The starting design was a 79-residue helical minibinder, set against a glutaredoxin-like protein from Herpotrichiellaceae mainly through its first and fourth helices. All structures here were computed, and every statement about binding rests on a prediction rather than a measurement.

Target sequence: MHATLRLFRPMVRLTLFTRSNCGLCDTAKANVGEYLKLQQQQQKQQQQQQQQHKGTEYSEVDIMTPENQNWRQIYDFDVPVLHIDRDLKPNEITTIYSAKKKLFHRFTAEEVRDAVDVVGMDEGEEVVEGKS

Starting binder: NRFRGLSSAEAREVLQRILAGFRAYKEARRRGEKPDLSALLREVRELLEDYSPEELRRYPETDEQEGIFENAVDRVRAQ

Predicted complex (target, then binder):
């Protein structure tokens, strides 16, 4: 019998690009944290109702560390930036091309929720409206 | 008296100088160049001694302008 390791693959991955001494980054971390708390509460209710669950994975990237100099070159003076990826494999990392949606500078928990919902919808994936 | 208030036009001009500096810096970095960040931060620090960040921060008109401005203020203050 084959183990189904793919059953735990995240549906959505959030990657927050930050640095220390960044007021906007601190606010973004708090707002993403609020979203994750609310999403966790919703997921708990869905389990009690035997409904389908969506997983969300979260990590932070400090652009000022030496190993992240490529991200510093891209996002210096642009942080915070939130990448919203769908269907990344467990060993894959986000790129500027993989993210289905990016939020910049200031975003509320509600805006994070709305963006995640859009990324999770297959019907909206072919929308050609650009976002800079 | 350092905090004699700014006119709206004066505040926008100062903000645009700061934004233009960092936009140029970011564009040069994207091209693979190594622009002089220390000189830029020194200029911005001098401007912020004469013009309060607290007063200037209400003039950005887009999220991008606010992002660049707040990043700049934070970088100048992180010493």
């Amino acid at each position: 019998m084959h183990a189904t390791l793919r059953l735990f693959r995240p549906m959505v991955r959030l990657t927050l690009f930050t640095r220390s001494n960044c007021g906007l980054c601190d606010t973004a971390k708090a707002n993403v944290g609020e979203y994750l708390k609310l999403q966790q509460q919703q997921q708990k209710q869905q389990q009690q109702q035997q409904q389908q669950h969506k997983g969300t994975e979260y990590s932070e990237v400090d652009i000022m560390t030496p190993e992240n100099q490529n991200w510093r070159q891209i996002y210096d003076f642009d942080v915070p930036v939130l990448h919203i990826d769908r269907d990344l494999k467990p060993n894959e990392i986000t790129t500027i091309y993989s993210a289905k949606k990016k939020l910049f500078h200031r975003f509320t928990a509600e805006e994070v929720r709305d963006a995640v919902d859009v990324v999770g919808m297959d019907e909206g994936e072919e929308v050609v409206e650009g976002k800079s | 008296n350092r905090f004699r208030g700014l006119s709206s036009a004066e505040a926008r001009e100062v903000l645009q100088r700061i934004l233009a500096g960092f936009r140029a810096y970011k564009e040069a970095r994207r091209r693979g160049e190594k622009p002089d960040l220390s000189a830029l931060l020194r200029e911005v620090r001098e401007l912020l001694e004469d013009y309060s960040p607290e007063e200037l921060r209400r003039y950005p008109e887009t999220d991008e302008q606010e992002g660049i401005f707040e990043n700049a203020v934070d970088r100048v203050r992180a010493q």

The binder's Phe22, Tyr25, Leu37, Asn71 and Arg75 gathered around Phe77, in a target loop. Along helix 4, Asn71 hydrogen-bonded to the backbone of target Val79, Glu70 lay against target Leu24, and Asp74 and Ala78 met target Asn21. Salt bridges joined binder Lys26, Glu66 and Arg75 to target Asp78, Arg106 and Asp76, respectively.

The first step, p.Gly67Ala + p.Arg75Val, sent computed binding sharply up. In helix 4, Ala67 rested against target His105, which glycine had only grazed. Val75 kept the contact with target Phe77, giving up the Asp76 salt bridge but also an uncomfortable closeness to the positive target Arg19. Binder Tyr25 and Asn71 gained hydrogen bonds to Asp76 and Arg19. A steadier helix and less repulsion may both have helped, and the pair became the running best.

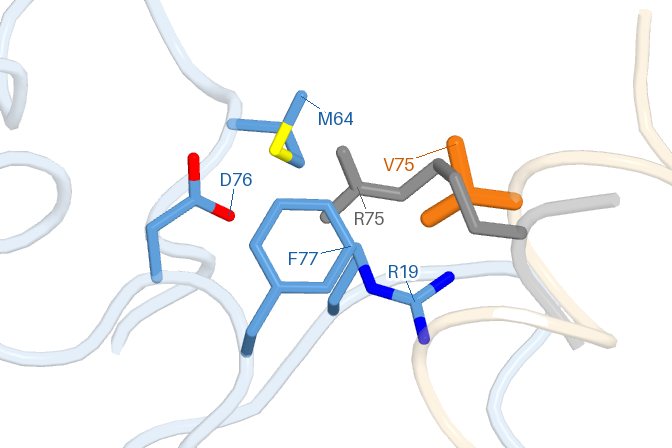
The p.Arg75Val edit with target Arg19, Asp76 and Phe77, the old side chain in gray, the new one in orange and target residues in blue. Dashes in these pictures mark polar contacts in a single prediction; only those that persist from model to model count as bonds in the text.

With p.Tyr25Ile + p.Thr62Ile, predicted affinity was far lower. Tyr25 in helix 1 had touched target Phe77 and hydrogen-bonded to Asp76, whereas the shorter, nonpolar isoleucine did neither. Loop position 62 had no lasting target contact either way, making the lost tyrosine the likelier cause.

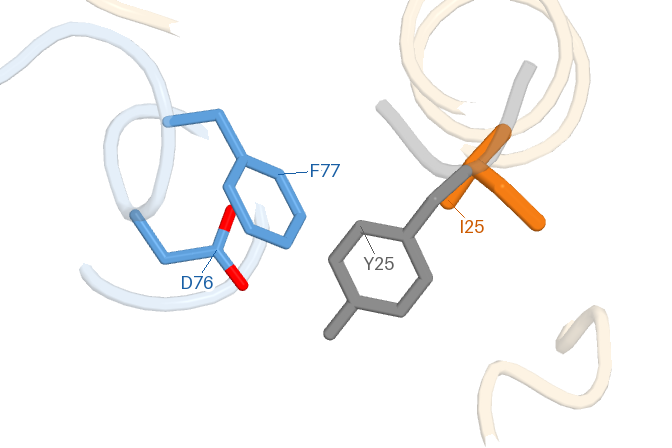
The p.Tyr25Ile edit beside target Asp76 and Phe77.

The calculation strongly disfavored p.Arg29Thr + p.Ala67Leu. Arg29 had reached from helix 1 to target Gln73 and Asp76, while Ala67 sat against His105. The variant could not be placed reliably, so lost reach at 29 and crowding at 67 remained only possibilities.

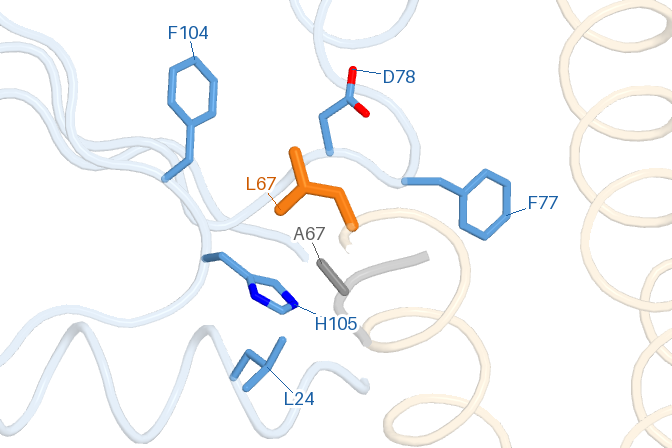
The p.Ala67Leu edit among target Leu24, Phe77 and His105.

Next, p.Leu41Lys + p.Asp74Met was predicted to bind much worse. Asp74 had touched target Asn21 and Cys22 and hydrogen-bonded to the Gly23 backbone; methionine lay against Arg19 and Asn21 without that bond. Position 41 made no stable target contact, though a charge there might have disturbed the binder's helix 2.

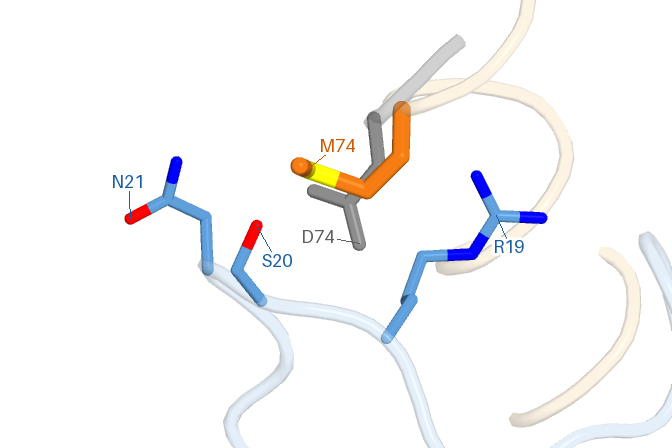
The p.Asp74Met edit near target Arg19 and Asn21, with the old binder overlaid on the new pose.

Computed binding dropped steeply with p.Asp63Phe + p.Glu70Asp, both in helix 4. Asp63 had only brushed target His105, and Glu70 had leaned on Leu24. Aspartate is one carbon shorter than glutamate and may have fallen short, but no trustworthy pose emerged to show this.

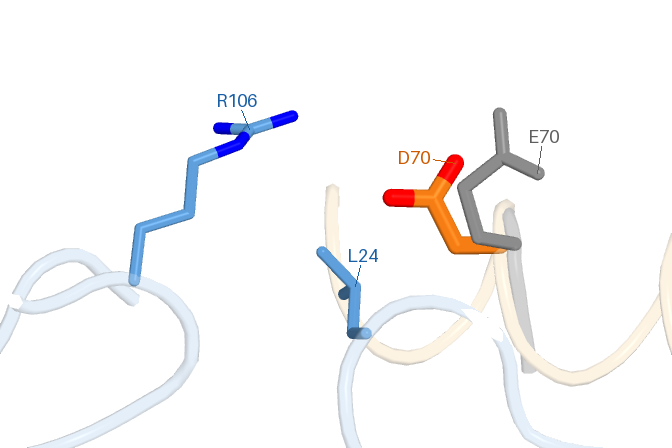
The p.Glu70Asp edit with target Leu24 and Arg106.

The pair p.Arg29His + p.Asp74Phe was expected to reduce affinity. His29 kept none of arginine's contacts, including those to target Gln73 and Asp76. Phe74 traded the Gly23 hydrogen bond for contact with target Arg19, Asn21 and Met64. The binder shifted, perhaps to accommodate the ring, and its Glu70 left Leu24.

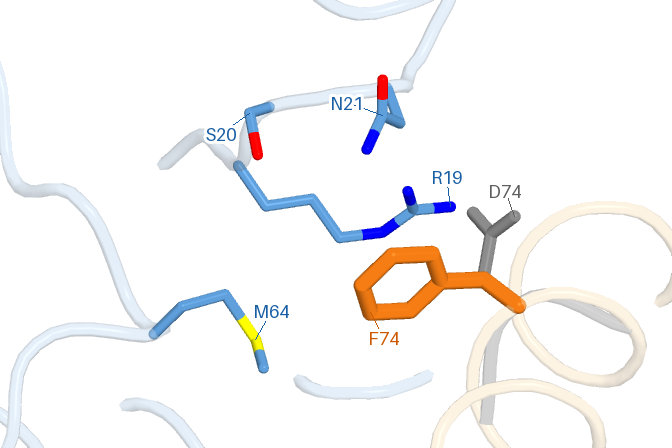
The p.Asp74Phe edit near target Arg19, Asn21 and Met64, with the old binder overlaid on the new pose.

For p.Gly32Leu + p.Asp63Tyr, predicted affinity fell a long way. Leu32 lost glycine's faint contact with target Gln73 and may have strained the binder's loop. Tyr63 reached target Arg106, Lys131 and Ser132, but the hydrogen bond from binder Tyr25 to Asp76 disappeared. New contacts did not guarantee a better prediction.

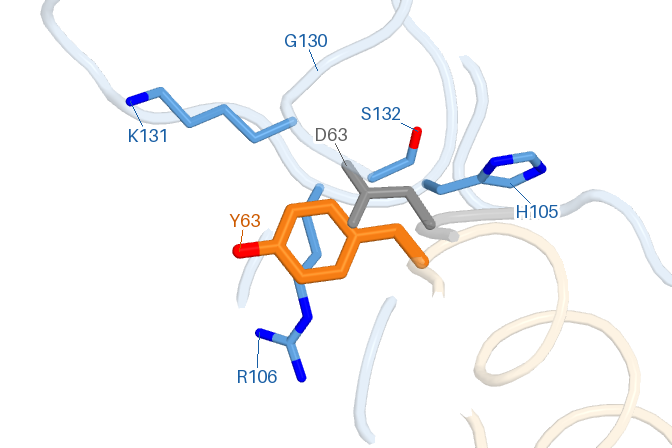
The p.Asp63Tyr edit with target His105, Arg106, Lys131 and Ser132.

On its own, p.Asn71Met was heavily disfavored by the calculation. Asn71 in helix 4 had hydrogen-bonded to target Arg19 and the Val79 backbone while touching Phe77. Methionine touched all three but made neither bond, suggesting that this site needed a polar amide and that filling the space was not enough.

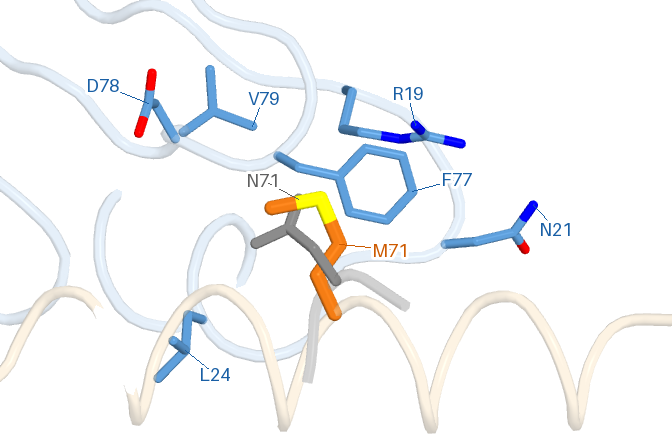
The p.Asn71Met edit among target Arg19, Phe77 and Val79.

The step p.Arg29Glu + p.Gly32Ala was predicted to bind far worse and gave no dependable pose. Arg29 had formed a salt bridge with target Asp76, which glutamate would be expected to repel. Replacing the flexible loop glycine near target Gln73 may also have mattered.

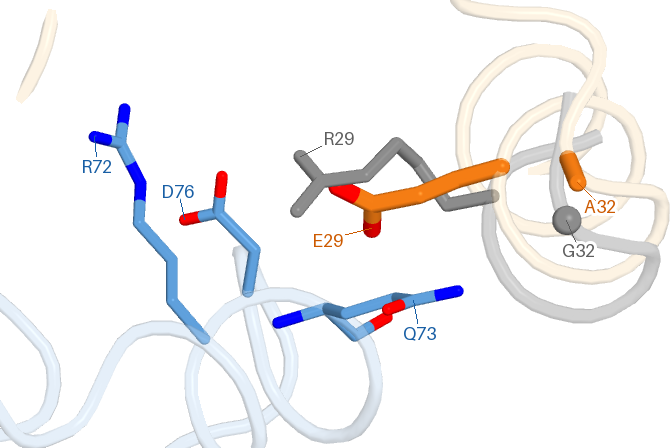
The edits p.Arg29Glu + p.Gly32Ala near target Arg72, Gln73 and Asp76, with the variant overlaid on the earlier design's pose.

Under p.Leu41Ile + p.Asp63Tyr, computed binding went far down, and the placement was uncertain. Leu41 had no regular target contact and Asp63 only skimmed His105, so the old contacts explained little. Aromatics at 63 had now accompanied three large losses, always with a second edit.

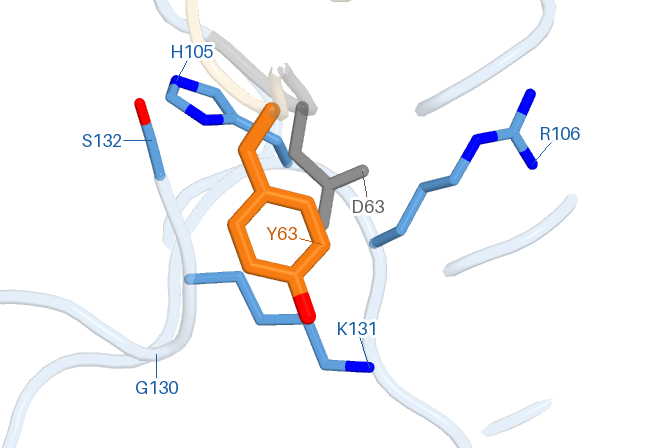
The p.Asp63Tyr edit near target His105 and Arg106, with the variant overlaid on the earlier design's pose.

The single edit p.Pro53Ala was favored by the calculation. Neither residue at this helix 3 position held a target contact, and binder Asn71 and Glu64 even lost interactions with Arg19 and His105. The contacts did not explain the gain, though alanine may have suited the helix better. The edit joined the running best.

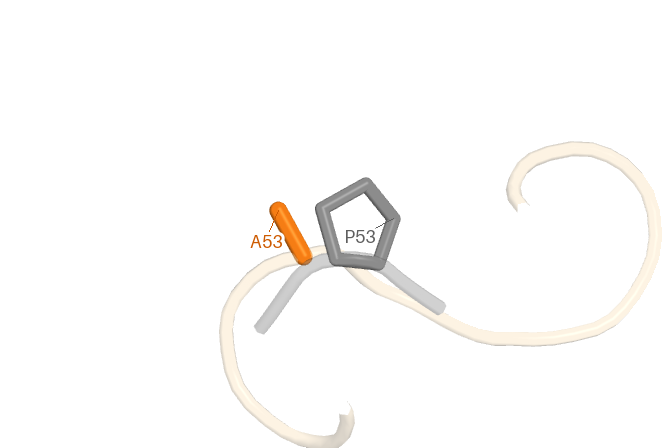
The p.Pro53Ala edit, with no target residue close enough to draw.

Predicted affinity was much lower for p.Leu37His + p.Ala78Ser. From helix 2, Leu37 had helped enclose target Phe77, while Ala78 had touched Asn21. Both replacements were more polar and may have weakened nonpolar packing, although the model settled on no reliable arrangement.

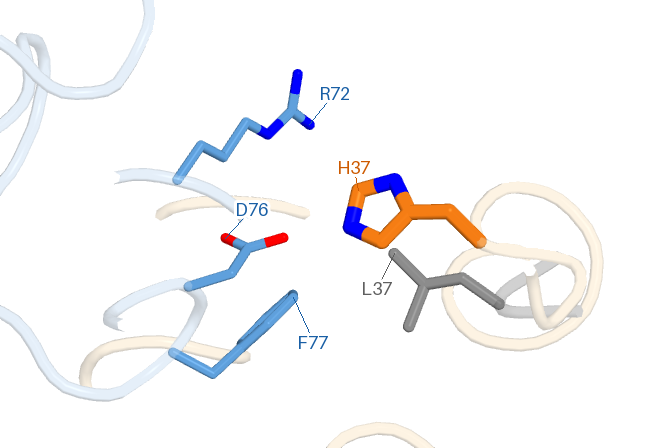
The p.Leu37His edit near target Asp76 and Phe77, with the variant overlaid on the earlier design's pose.

The combination p.Lys34Ser + p.Asp74Val was expected to enhance affinity. Loop position 34 had no lasting target contact before or after. Val74 exchanged aspartate's contacts with target Asn21, Cys22 and Gly23 for one with Arg19, and binder Asn71 regained its hydrogen bond to Arg19. The Gly23 bond therefore appeared dispensable. Compact valine may have fitted better than methionine or phenylalanine, though each came with a different partner edit. Both edits were carried forward.

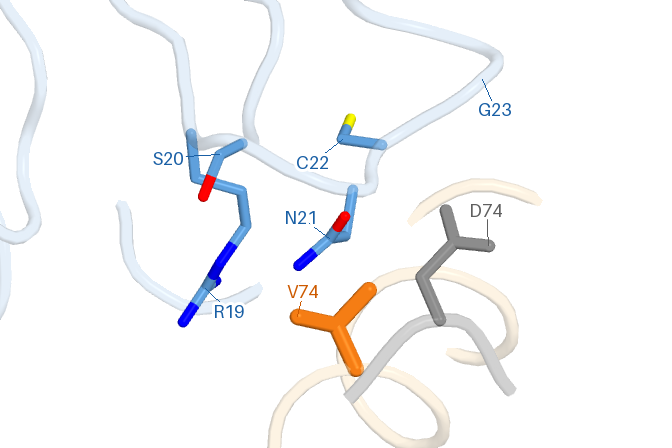
The p.Asp74Val edit beside target Arg19, Asn21, Cys22 and Gly23.

With p.Glu64Leu + p.Ile68Asn, the design was predicted to bind far worse, and its pose was unresolved. In helix 4, Glu64 had touched target His105 while sitting near the like-charged Asp78, and Ile68 had lightly brushed Phe77. Any relief from repulsion may have been outweighed by placing polar asparagine near that ring.

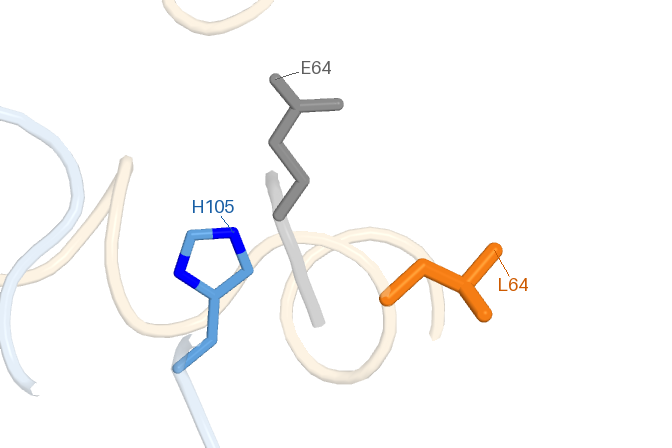
The p.Glu64Leu edit near target His105, with the variant overlaid on the earlier design's pose.

Computed binding was about unchanged by p.Arg30Lys. Arg30 in helix 1 had made only glancing contact with target Asp78, and lysine kept the charge without holding that contact. The running best stayed as it was.

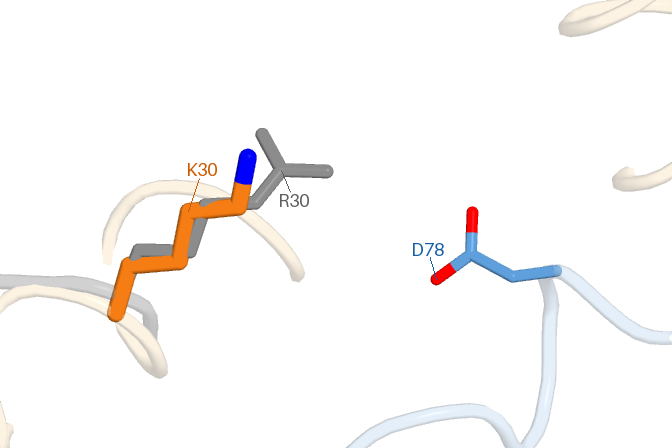
The p.Arg30Lys edit near target Asp78.

The step p.Phe22Tyr + p.Ala67Val was expected to reduce affinity greatly and yielded no credible pose. Phe22 had lain against target Phe77, and Ala67 against His105. Either an added hydroxyl in a nonpolar cluster or a branched side chain in a tight space could have been responsible.

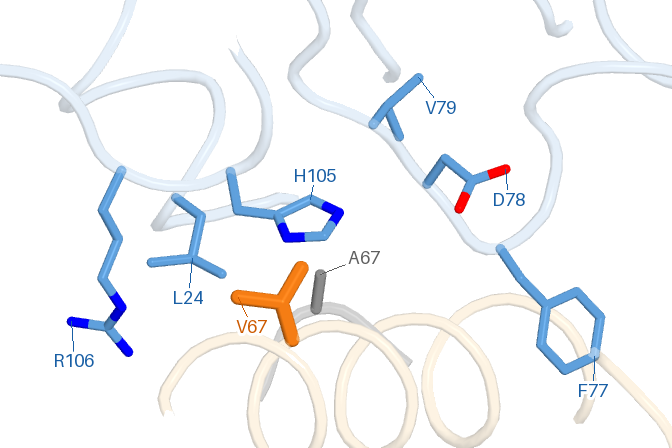
The p.Ala67Val edit among target Leu24, Phe77 and His105.

The best design overall carried p.Lys34Ser + p.Pro53Ala + p.Gly67Ala + p.Asp74Val + p.Arg75Val. It was predicted to bind far better than the start, with a confidently modelled interface.

Final binder: NRFRGLSSAEAREVLQRILAGFRAYKEARRRGESPDLSALLREVRELLEDYSAEELRRYPETDEQEAIFENAVVVVRAQ

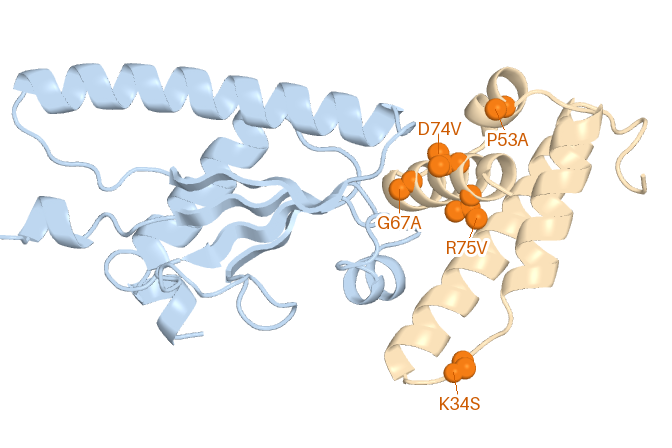
The whole final complex, with the target in pale blue, the binder in pale orange and side chains that differ from the start as orange spheres.

For this target, the predictions favored a largely nonpolar cradle for its Phe77, built from binder Phe22, Tyr25, Leu37 and Val75. Beside it they favored Asn71, hydrogen-bonding to target Arg19 and the Val79 backbone, the one interface preference isolated by a single edit. They also favored small alanine at 67 against target His105 and compact, uncharged valines at 74 and 75 near Arg19. Around the rim, the best design kept long polar side chains, with binder Lys26 paired to Asp78, Glu66 to Arg106, Arg29 bonded to the Gln73 backbone and Glu70 resting on Leu24. Away from the target, alanine was preferred to proline at 53.

The predictions argued against methionine at 71 and, less certainly because those edits came in pairs, against anything larger than alanine at 67, long or bulky residues at 74, aromatics at 63, replacing Tyr25 or Arg29, and added polarity in the cradle around Phe77.